The target is a bacterial AMP-activated protein kinase glycogen-binding domain-containing protein.

Target sequence: MAETPQKPKKVRFEYPVPAGEVLLVGDFTQWESVVIKLKRGRKTAWQVDVSLSPGRYEYRFIVDGTWTDDPACDSRSPNEFGGVNCVRVVT

Starting nanobody, numbered sequentially along its chain: QVQLVESGGGLVQAGGSLRLSCAASGFTVSKALVAWYRQAPGKEREWVAAILPSNGNTRYADSVKGRFTISRDNAKNTVYLQMNSLKPEDTAVYYCNVQENYGGGSDDQYWGQGTQVTVSA

Modelled complex:
């Protein structure tokens, strides 16, 4: 039985609310150790594409200095501190 | 019990400097997202700067980049905002905000009472 690494896929993250700065953090960035800055897209939408292998990832945003859930996130997972993280599944 | 005490505000001429302090008790600042916000009369609260937990990455609003520096002294459990090259438009009440790194939501936020900064032309 072989475990073959699957190729990374381009995964889009968006934040559709006006803001001054939007950062993406998650288990794939080792949380706040590395931040991914979203770029201004169409009509005030913020966006970034991240290369992620198929798998399950937990994440959230920091928007203008505030921890912020992704408003488009379909699934949430309790964290050990009483809050929740957004979940993205890459297939 | 979490308490945040801002200090260091005052009246200063344009081009001057002030250092604001946010001293925390009941909470460890190095494990929190700490941010400064400001609010001028009749205006909405505006984000100014943030220092992220753990490695202390700093983030700034465009209007203050290059003039303001946020920093953290873990031994004193205090966060600072060094404000240089002040302009009259920096006049506002400045608030320190602390959010537990892993609380996740807005109901884990703590605010100080604010400190007034007035910059005269």

All structures here are computed, so every effect on binding is a prediction rather than a measurement.

Problem. How does the starting nanobody respond to P53S in CDR2 together with N101P in CDR3?

Solution. The mutant comes out ahead in the prediction and becomes the current lead. Binder P53 only rested against target E32, whereas serine hydrogen-bonds to it through both backbone and side chain. Binder N101 grazed target W67, while proline sits against target F81. Nearby, binder Y102 gains a hydrogen bond to target W31. Either substitution could supply the benefit.

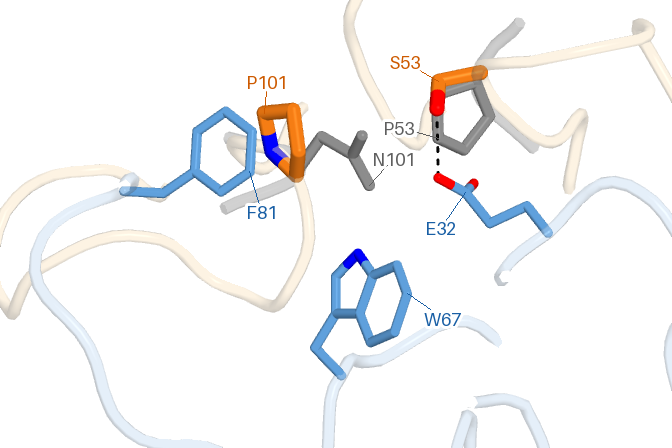
P53S and N101P near target E32, W67 and F81, with old side chains gray, new ones orange and target residues blue. Only one of the repeated predictions is pictured each time, with dashes for its possible hydrogen bonds; the text follows the consensus of the predictions, so the two can differ.

Problem. What happens when the lead's CDR2 takes A50N, L52S and S53Y?

Solution. Binding is far less likely, by the model, and no reliable pose emerges. In the lead, binder A50 skims target G65, while binder L52 lies against target E32 and binder S53 hydrogen-bonds to it. Disturbing that patch may be the cause, but the three effects cannot be separated.

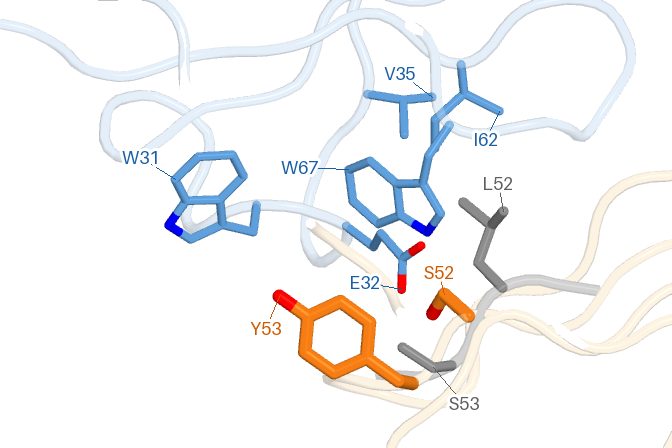
L52S and S53Y beside target W31, E32, V35, I62 and W67.

Problem. How does a mutant with L33I in CDR1, N57H in CDR2 and G103F in CDR3 compare?

Solution. It falls far behind in the prediction, with no dependable placement on the target. Binder L33 had leaned on target T66 and W67, binder N57 had hydrogen-bonded to the backbone of target E32 and S33, and binder G103 had brushed target R60 and W67. Altered branching or added bulk could upset any of these fits.

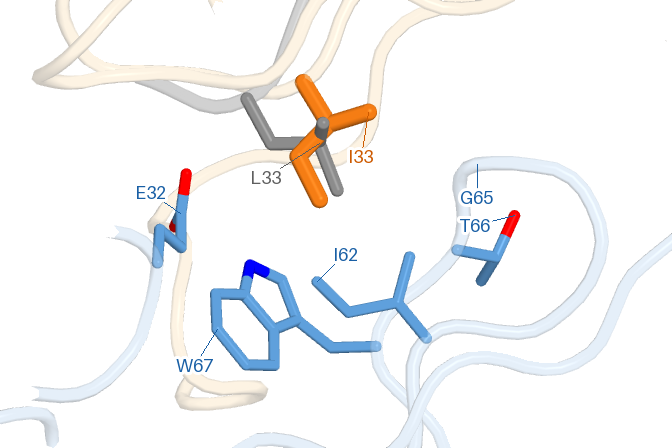
L33I among target E32, I62, G65, T66 and W67.

Problem. What does L52F alone do in CDR2?

Solution. It is expected to hurt binding. The leucine touches target E32, and phenylalanine extends that contact to target V35 and I62, but binder R59 stops packing against target E21. The larger ring may gain its contacts at the expense of the neighboring fit.

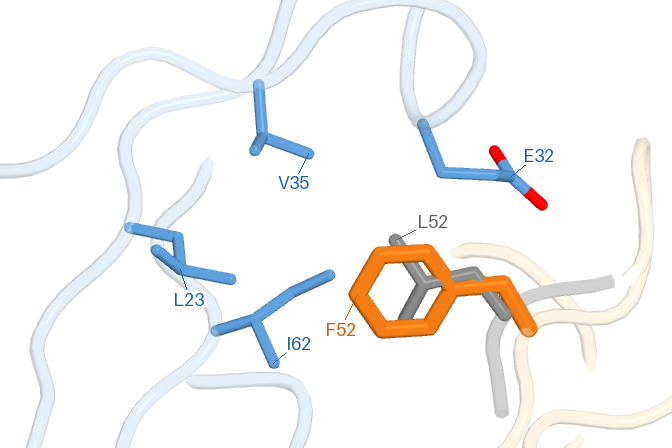
L52F with target L23, E32, V35 and I62.

Problem. What is the effect of S53Y by itself?

Solution. The mutant trails the current lead in the prediction. Tyrosine keeps the hydrogen bond from the binder's backbone to target E32, but replaces serine's side-chain bond with simple packing. A small residue probably fits beside this carboxylate more comfortably than a large ring.

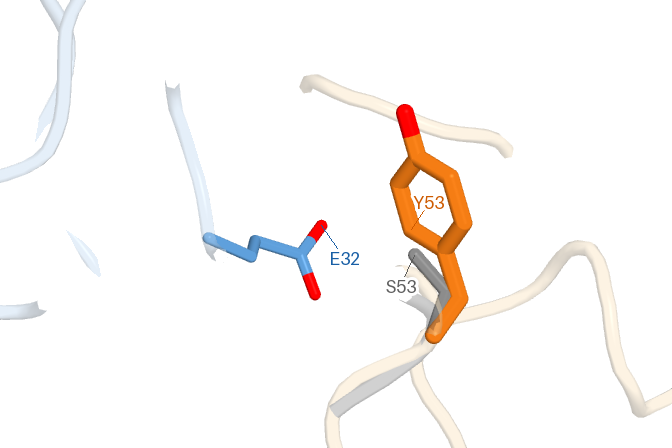
S53Y next to target E32.

Problem. Suppose CDR2 takes L52E instead. What follows?

Solution. The model rates binding much less likely and finds no convincing arrangement. Binder L52 lies against target E32, so glutamate would put one negative charge beside another. Repulsion and the loss of a nonpolar surface are both plausible causes.

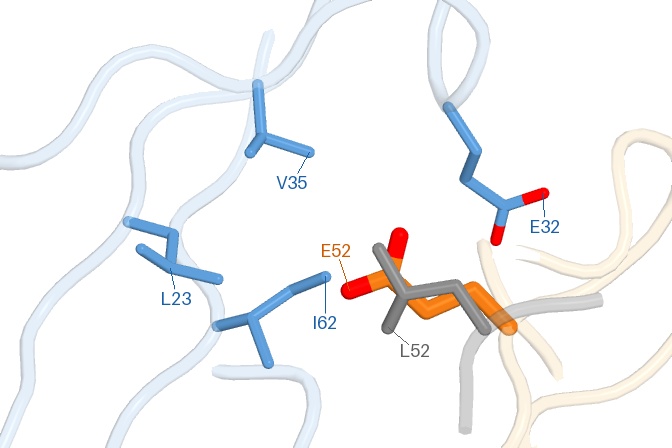
L52E alongside target L23, E32, V35 and I62.

Problem. Where does Y102L, in CDR3, leave the design?

Solution. It comes out ahead in the prediction, and this mutant is now the current lead. Like tyrosine, leucine nestles among target W31, W67, N79 and F81, and its backbone hydrogen-bonds to target R60. Tyrosine's hydrogen bond to target W31 disappears, which suggests that nonpolar fit matters more in this largely aromatic pocket.

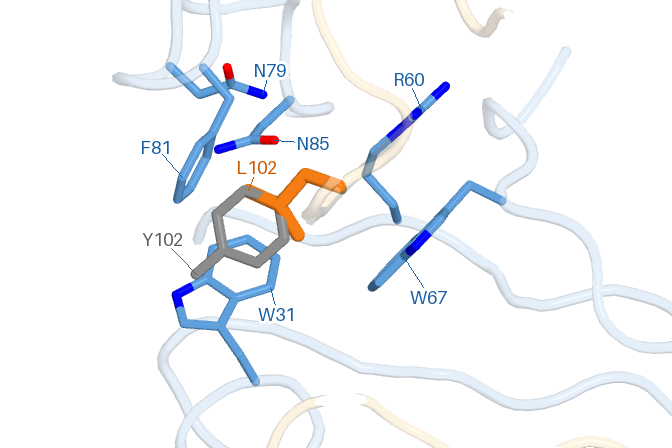
Y102L amid target W31, R60, W67, N79, F81 and N85.

Problem. How do R59Y in CDR2 and G105H in CDR3 fare together?

Solution. The pair is expected to hurt. Binder Y59 spreads over target E21, L23, V35 and K37, removing a like-charge encounter with that lysine but also the salt bridge to the glutamate. Binder H105 trades a backbone hydrogen bond with target F81 for one to target G82. The missing salt bridge is a reasonable suspect, though this mutant does not isolate it.

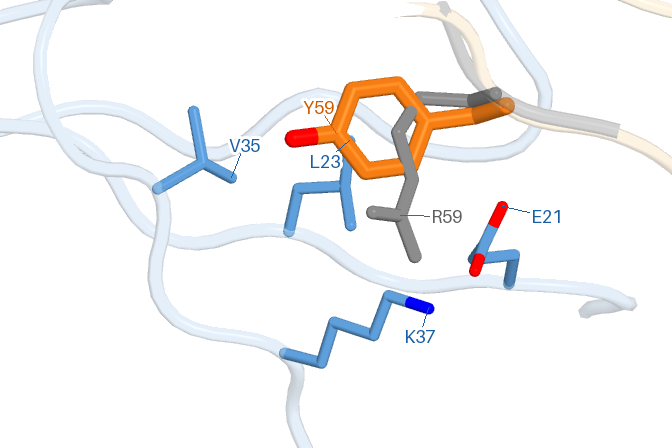
R59Y near target E21, L23, V35 and K37.

Problem. What comes of combining S53N and N57D in CDR2 with D107E in CDR3?

Solution. This mutant is less likely to bind, by the model. Binder position 53 loses its hydrogen bonds to target E32, and binder position 57 loses those to the backbone of target E32 and S33, leaving only glancing contacts. Neither acid at binder position 107 engages the target steadily, so the cost probably arises in CDR2.

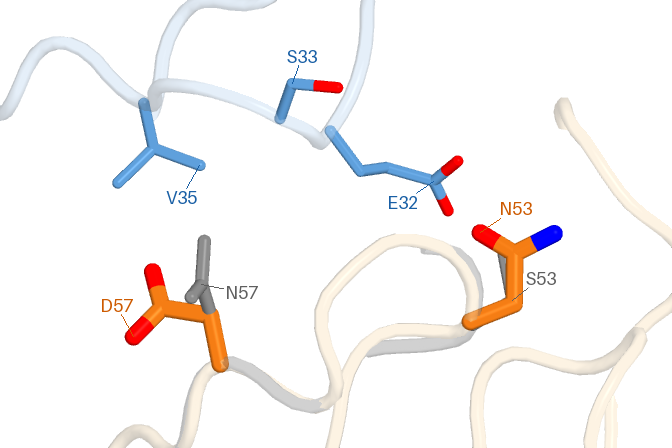
S53N and N57D with target E32, S33 and V35.

Problem. How does the lead respond to R59K alone?

Solution. Predicted binding drops far behind. Arginine packs against target E21 and L23 and forms a salt bridge with the former, whereas lysine retains only the contact with target L23. Positive charge is apparently insufficient here, and arginine's reach and broad guanidinium group may be what allow the pairing.

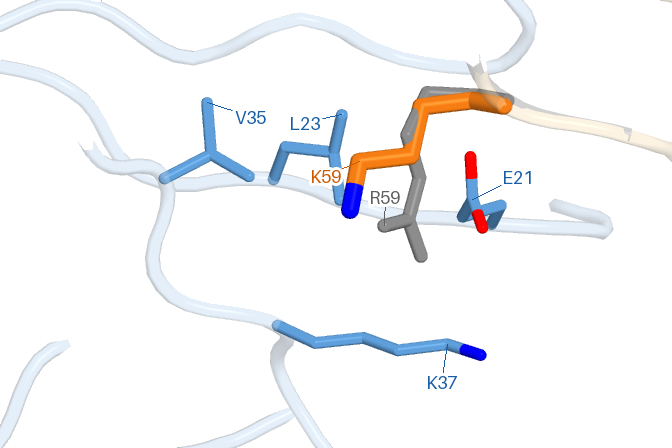
R59K beside target E21, L23, V35 and K37.

Problem. What results from L52V in CDR2 plus L102K in CDR3?

Solution. Together they are expected to hurt badly, and the model cannot place the mutant with confidence. Valine shortens the side chain that met target E32, while lysine brings a charge to the pocket lined by target W31, W67 and F81. Burying that charge could be costly, although either substitution may be responsible.

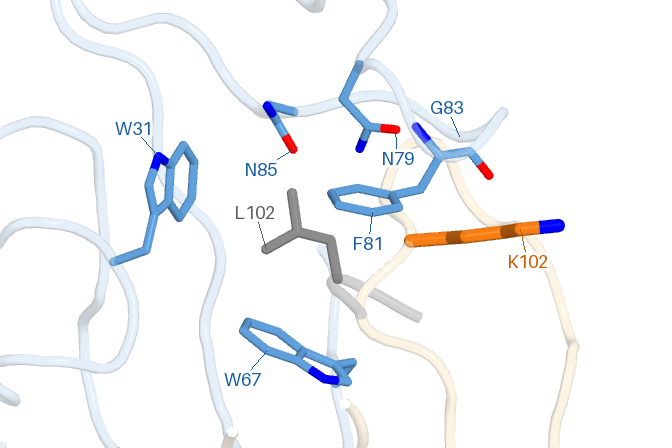
L102K overlaid on the lead's pose, near target W31, W67, N79 and F81.

Problem. Consider S53H and N57Q in CDR2 with Q99T in CDR3. How does this mutant compare?

Solution. It lands far behind in the prediction, its pose unresolved. All three original residues donate or accept hydrogen bonds: binder S53 and N57 around target E32 and S33, and binder Q99 along the backbone of target G65 and W67. Such bonds depend on geometry, so other polar side chains may simply miss their partners.

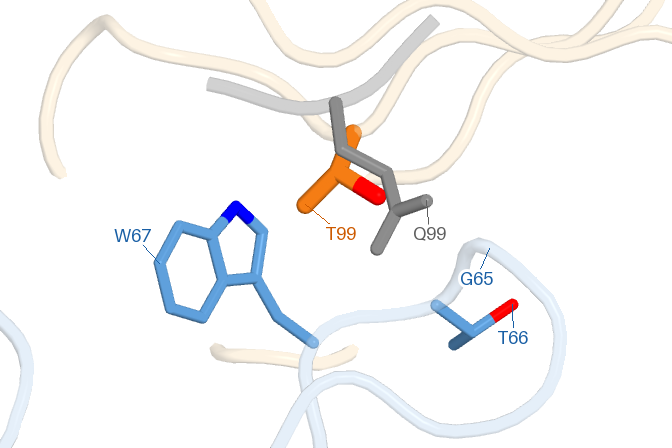
Q99T superimposed on the lead's pose, with target G65, T66 and W67.

Problem. What does the single CDR1 substitution L33Q do?

Solution. By the model, it makes binding far less likely, and no trustworthy complex forms. Leucine supplies a compact nonpolar surface against target T66 and W67. Glutamine's flexible, polar side chain is presumably a poor replacement next to the tryptophan ring.

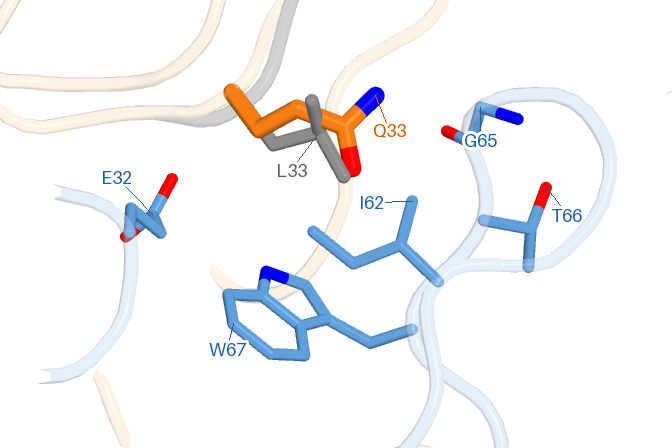
L33Q laid over the lead's pose, near target I62, G65, T66 and W67.

Problem. What is the combined effect of S30K in CDR1, S54G in CDR2 and G105A in CDR3?

Solution. The set is expected to help, and all three pass into the current lead. Binder position 30 has no lasting target contact before or after. S54G gives up packing on target E32 and a hydrogen bond to target S33, and G105A exchanges a backbone bond with target F81 for contact with target G82. Binder Q99 also loses its bond to target G65. These contacts do not explain the gain.

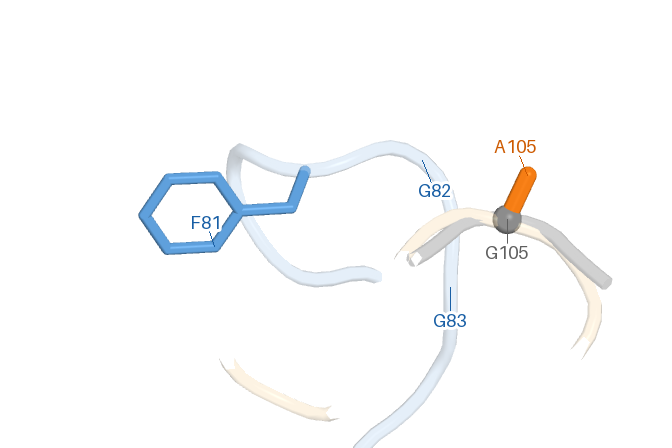
G105A next to target F81, G82 and G83.

Problem. How does this lead take L33D in CDR1 and G103D in CDR3?

Solution. The prediction puts the mutant far behind and yields no settled pose. Binder L33 covered target G65, T66 and W67, and binder G103 lay at the fringe of target R60 and W67. Losing the leucine's nonpolar packing would fit the L33Q result, but the second aspartate may contribute too.

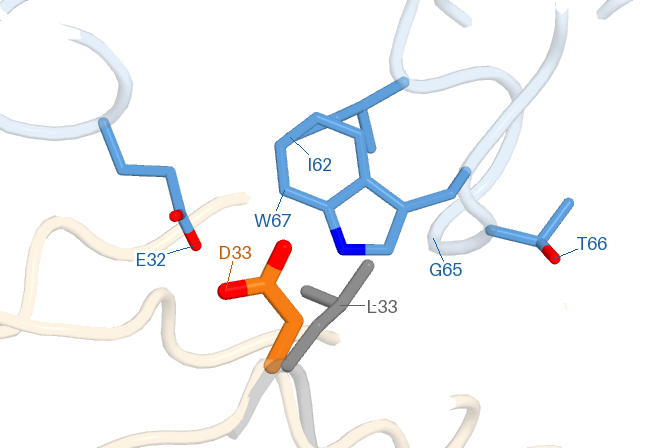
L33D mapped onto the lead's pose, with target E32, G65, T66 and W67.

Problem. What happens with R59W in CDR2 and A105L in CDR3?

Solution. Binding becomes much less likely in the model. Tryptophan touches target L23 and I62 but gives up arginine's packing and salt bridge with target E21. Binder L105 meets target G82, just as alanine did. The earlier results at binder position 59 point toward the lost salt bridge, without ruling out a cost from the leucine.

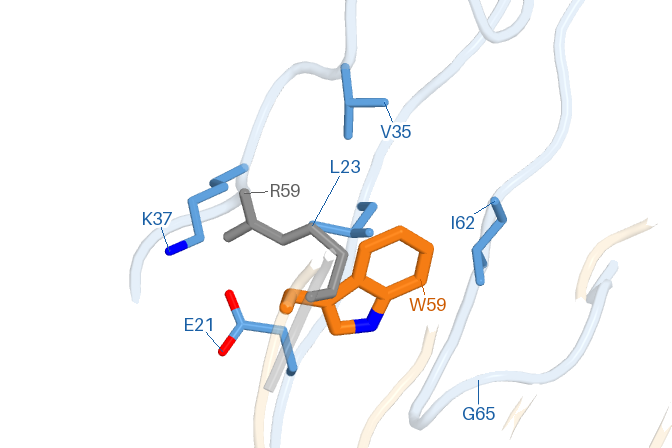
R59W among target E21, L23, V35, K37 and I62.

Problem. How does G104P in CDR3 affect the design?

Solution. It comes out behind in the prediction. Proline presses against target G82 and G83, which glycine hardly reached. Other contacts shift both ways: binder Q99 regains its bond to target G65, but binder A105 leaves target G82 and binder S53 loses its backbone bond to target E32. A stiffer loop may change how the whole nanobody sits.

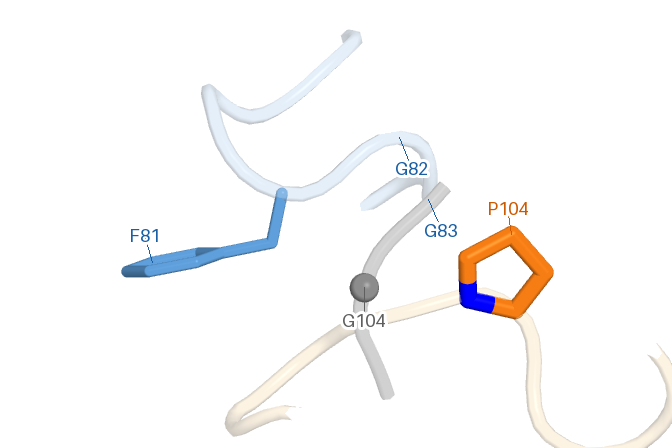
G104P near target F81, G82 and G83, with the earlier binder laid onto the mutant's pose.

Problem. What follows from S53A in CDR2 together with L102Y in CDR3?

Solution. Predicted binding is about level, so the current lead stays. Alanine loses serine's hydrogen bonds to target E32, while tyrosine keeps the pocket contacts and restores the bond to target W31. Binder L33 also picks up target I62. The effects may offset each other, or both may be small in this setting.

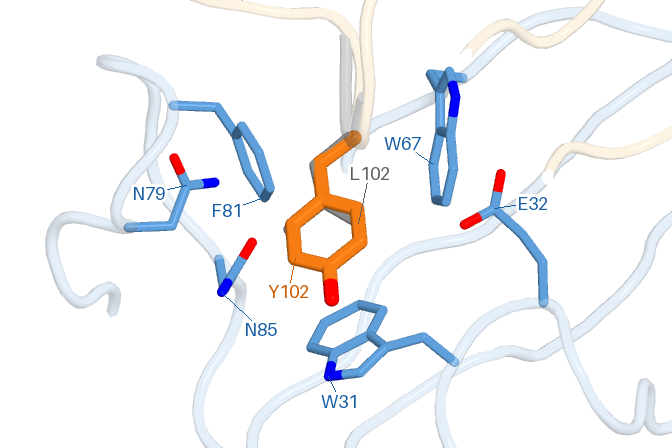
L102Y amid target W31, W67, N79 and F81.

Problem. How does a mutant carrying L33N in CDR1 with P101R and G103Y in CDR3 fare?

Solution. It is expected to bind far less well. Binder Y103 gains packing on target W31, W67 and F81, plus hydrogen bonds to target E32 and R60. Binder N33 bonds to the backbone of target G65 but leaves target T66, and binder R101 loses proline's contact with target F81. The binder's framework residues Y37 and W47 both let go of target G65. The new contacts apparently cannot repay the disruption of established ones.

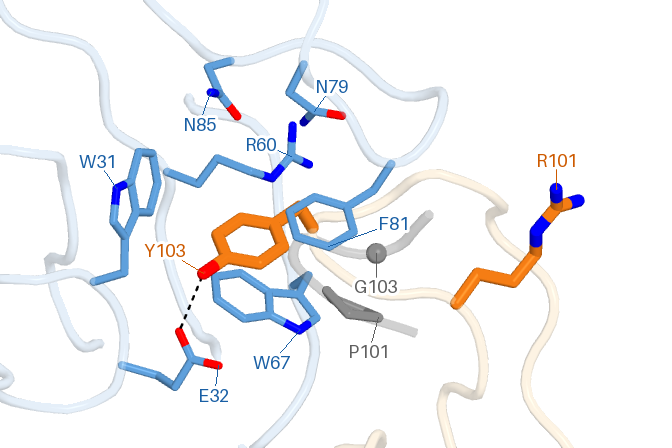
G103Y and P101R with target W31, E32, R60, W67 and F81.

The best design overall carries S30K, P53S, S54G, N101P, Y102L and G105A. It comes out far ahead of the starting nanobody in the prediction, with a confidently modelled interface.

Final sequence: QVQLVESGGGLVQAGGSLRLSCAASGFTVKKALVAWYRQAPGKEREWVAAILSGNGNTRYADSVKGRFTISRDNAKNTVYLQMNSLKPEDTAVYYCNVQEPLGGASDDQYWGQGTQVTVSA

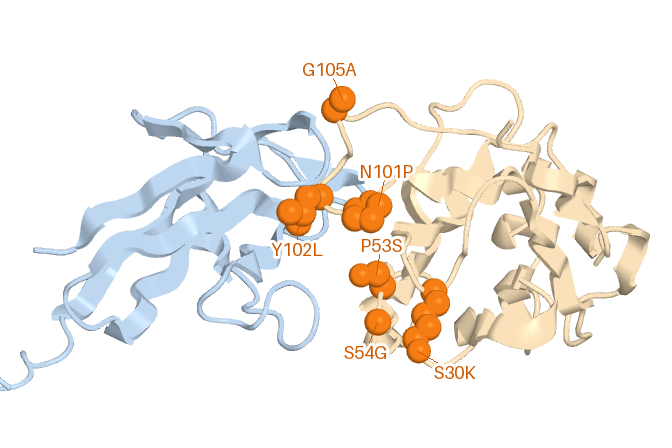
The whole final complex, with the target pale blue, the binder pale orange and side chains that differ from the start as orange spheres.

Against this target, the predictions favor nonpolar packing bordered by well-placed polar groups. Binder position 33 suits leucine, lying over target G65, T66 and W67. Around it, binder Y37 and Q99 hydrogen-bond to the target's backbone and binder W47 adds packing, though none of these three is tested alone. Binder position 102 suits leucine, or possibly tyrosine, in the pocket of target W31, W67, N79 and F81, with binder P101 and A105 resting on target F81 and G82 respectively.

In the binder's CDR2, the model prefers arginine at 59 to pair with target E21, leucine at 52 against target E32 and I62, and a small residue at 53, where serine can hydrogen-bond to target E32. The final model also pairs binder D107 with target R60, a salt bridge of untested value.

The predictions argue against polar residues at binder position 33, an acid or aromatic ring at 52, tyrosine at 53, proline at 104, probably a charge at 102, and replacing R59 even with lysine. They also disfavor added bulk that makes new contacts while displacing existing ones.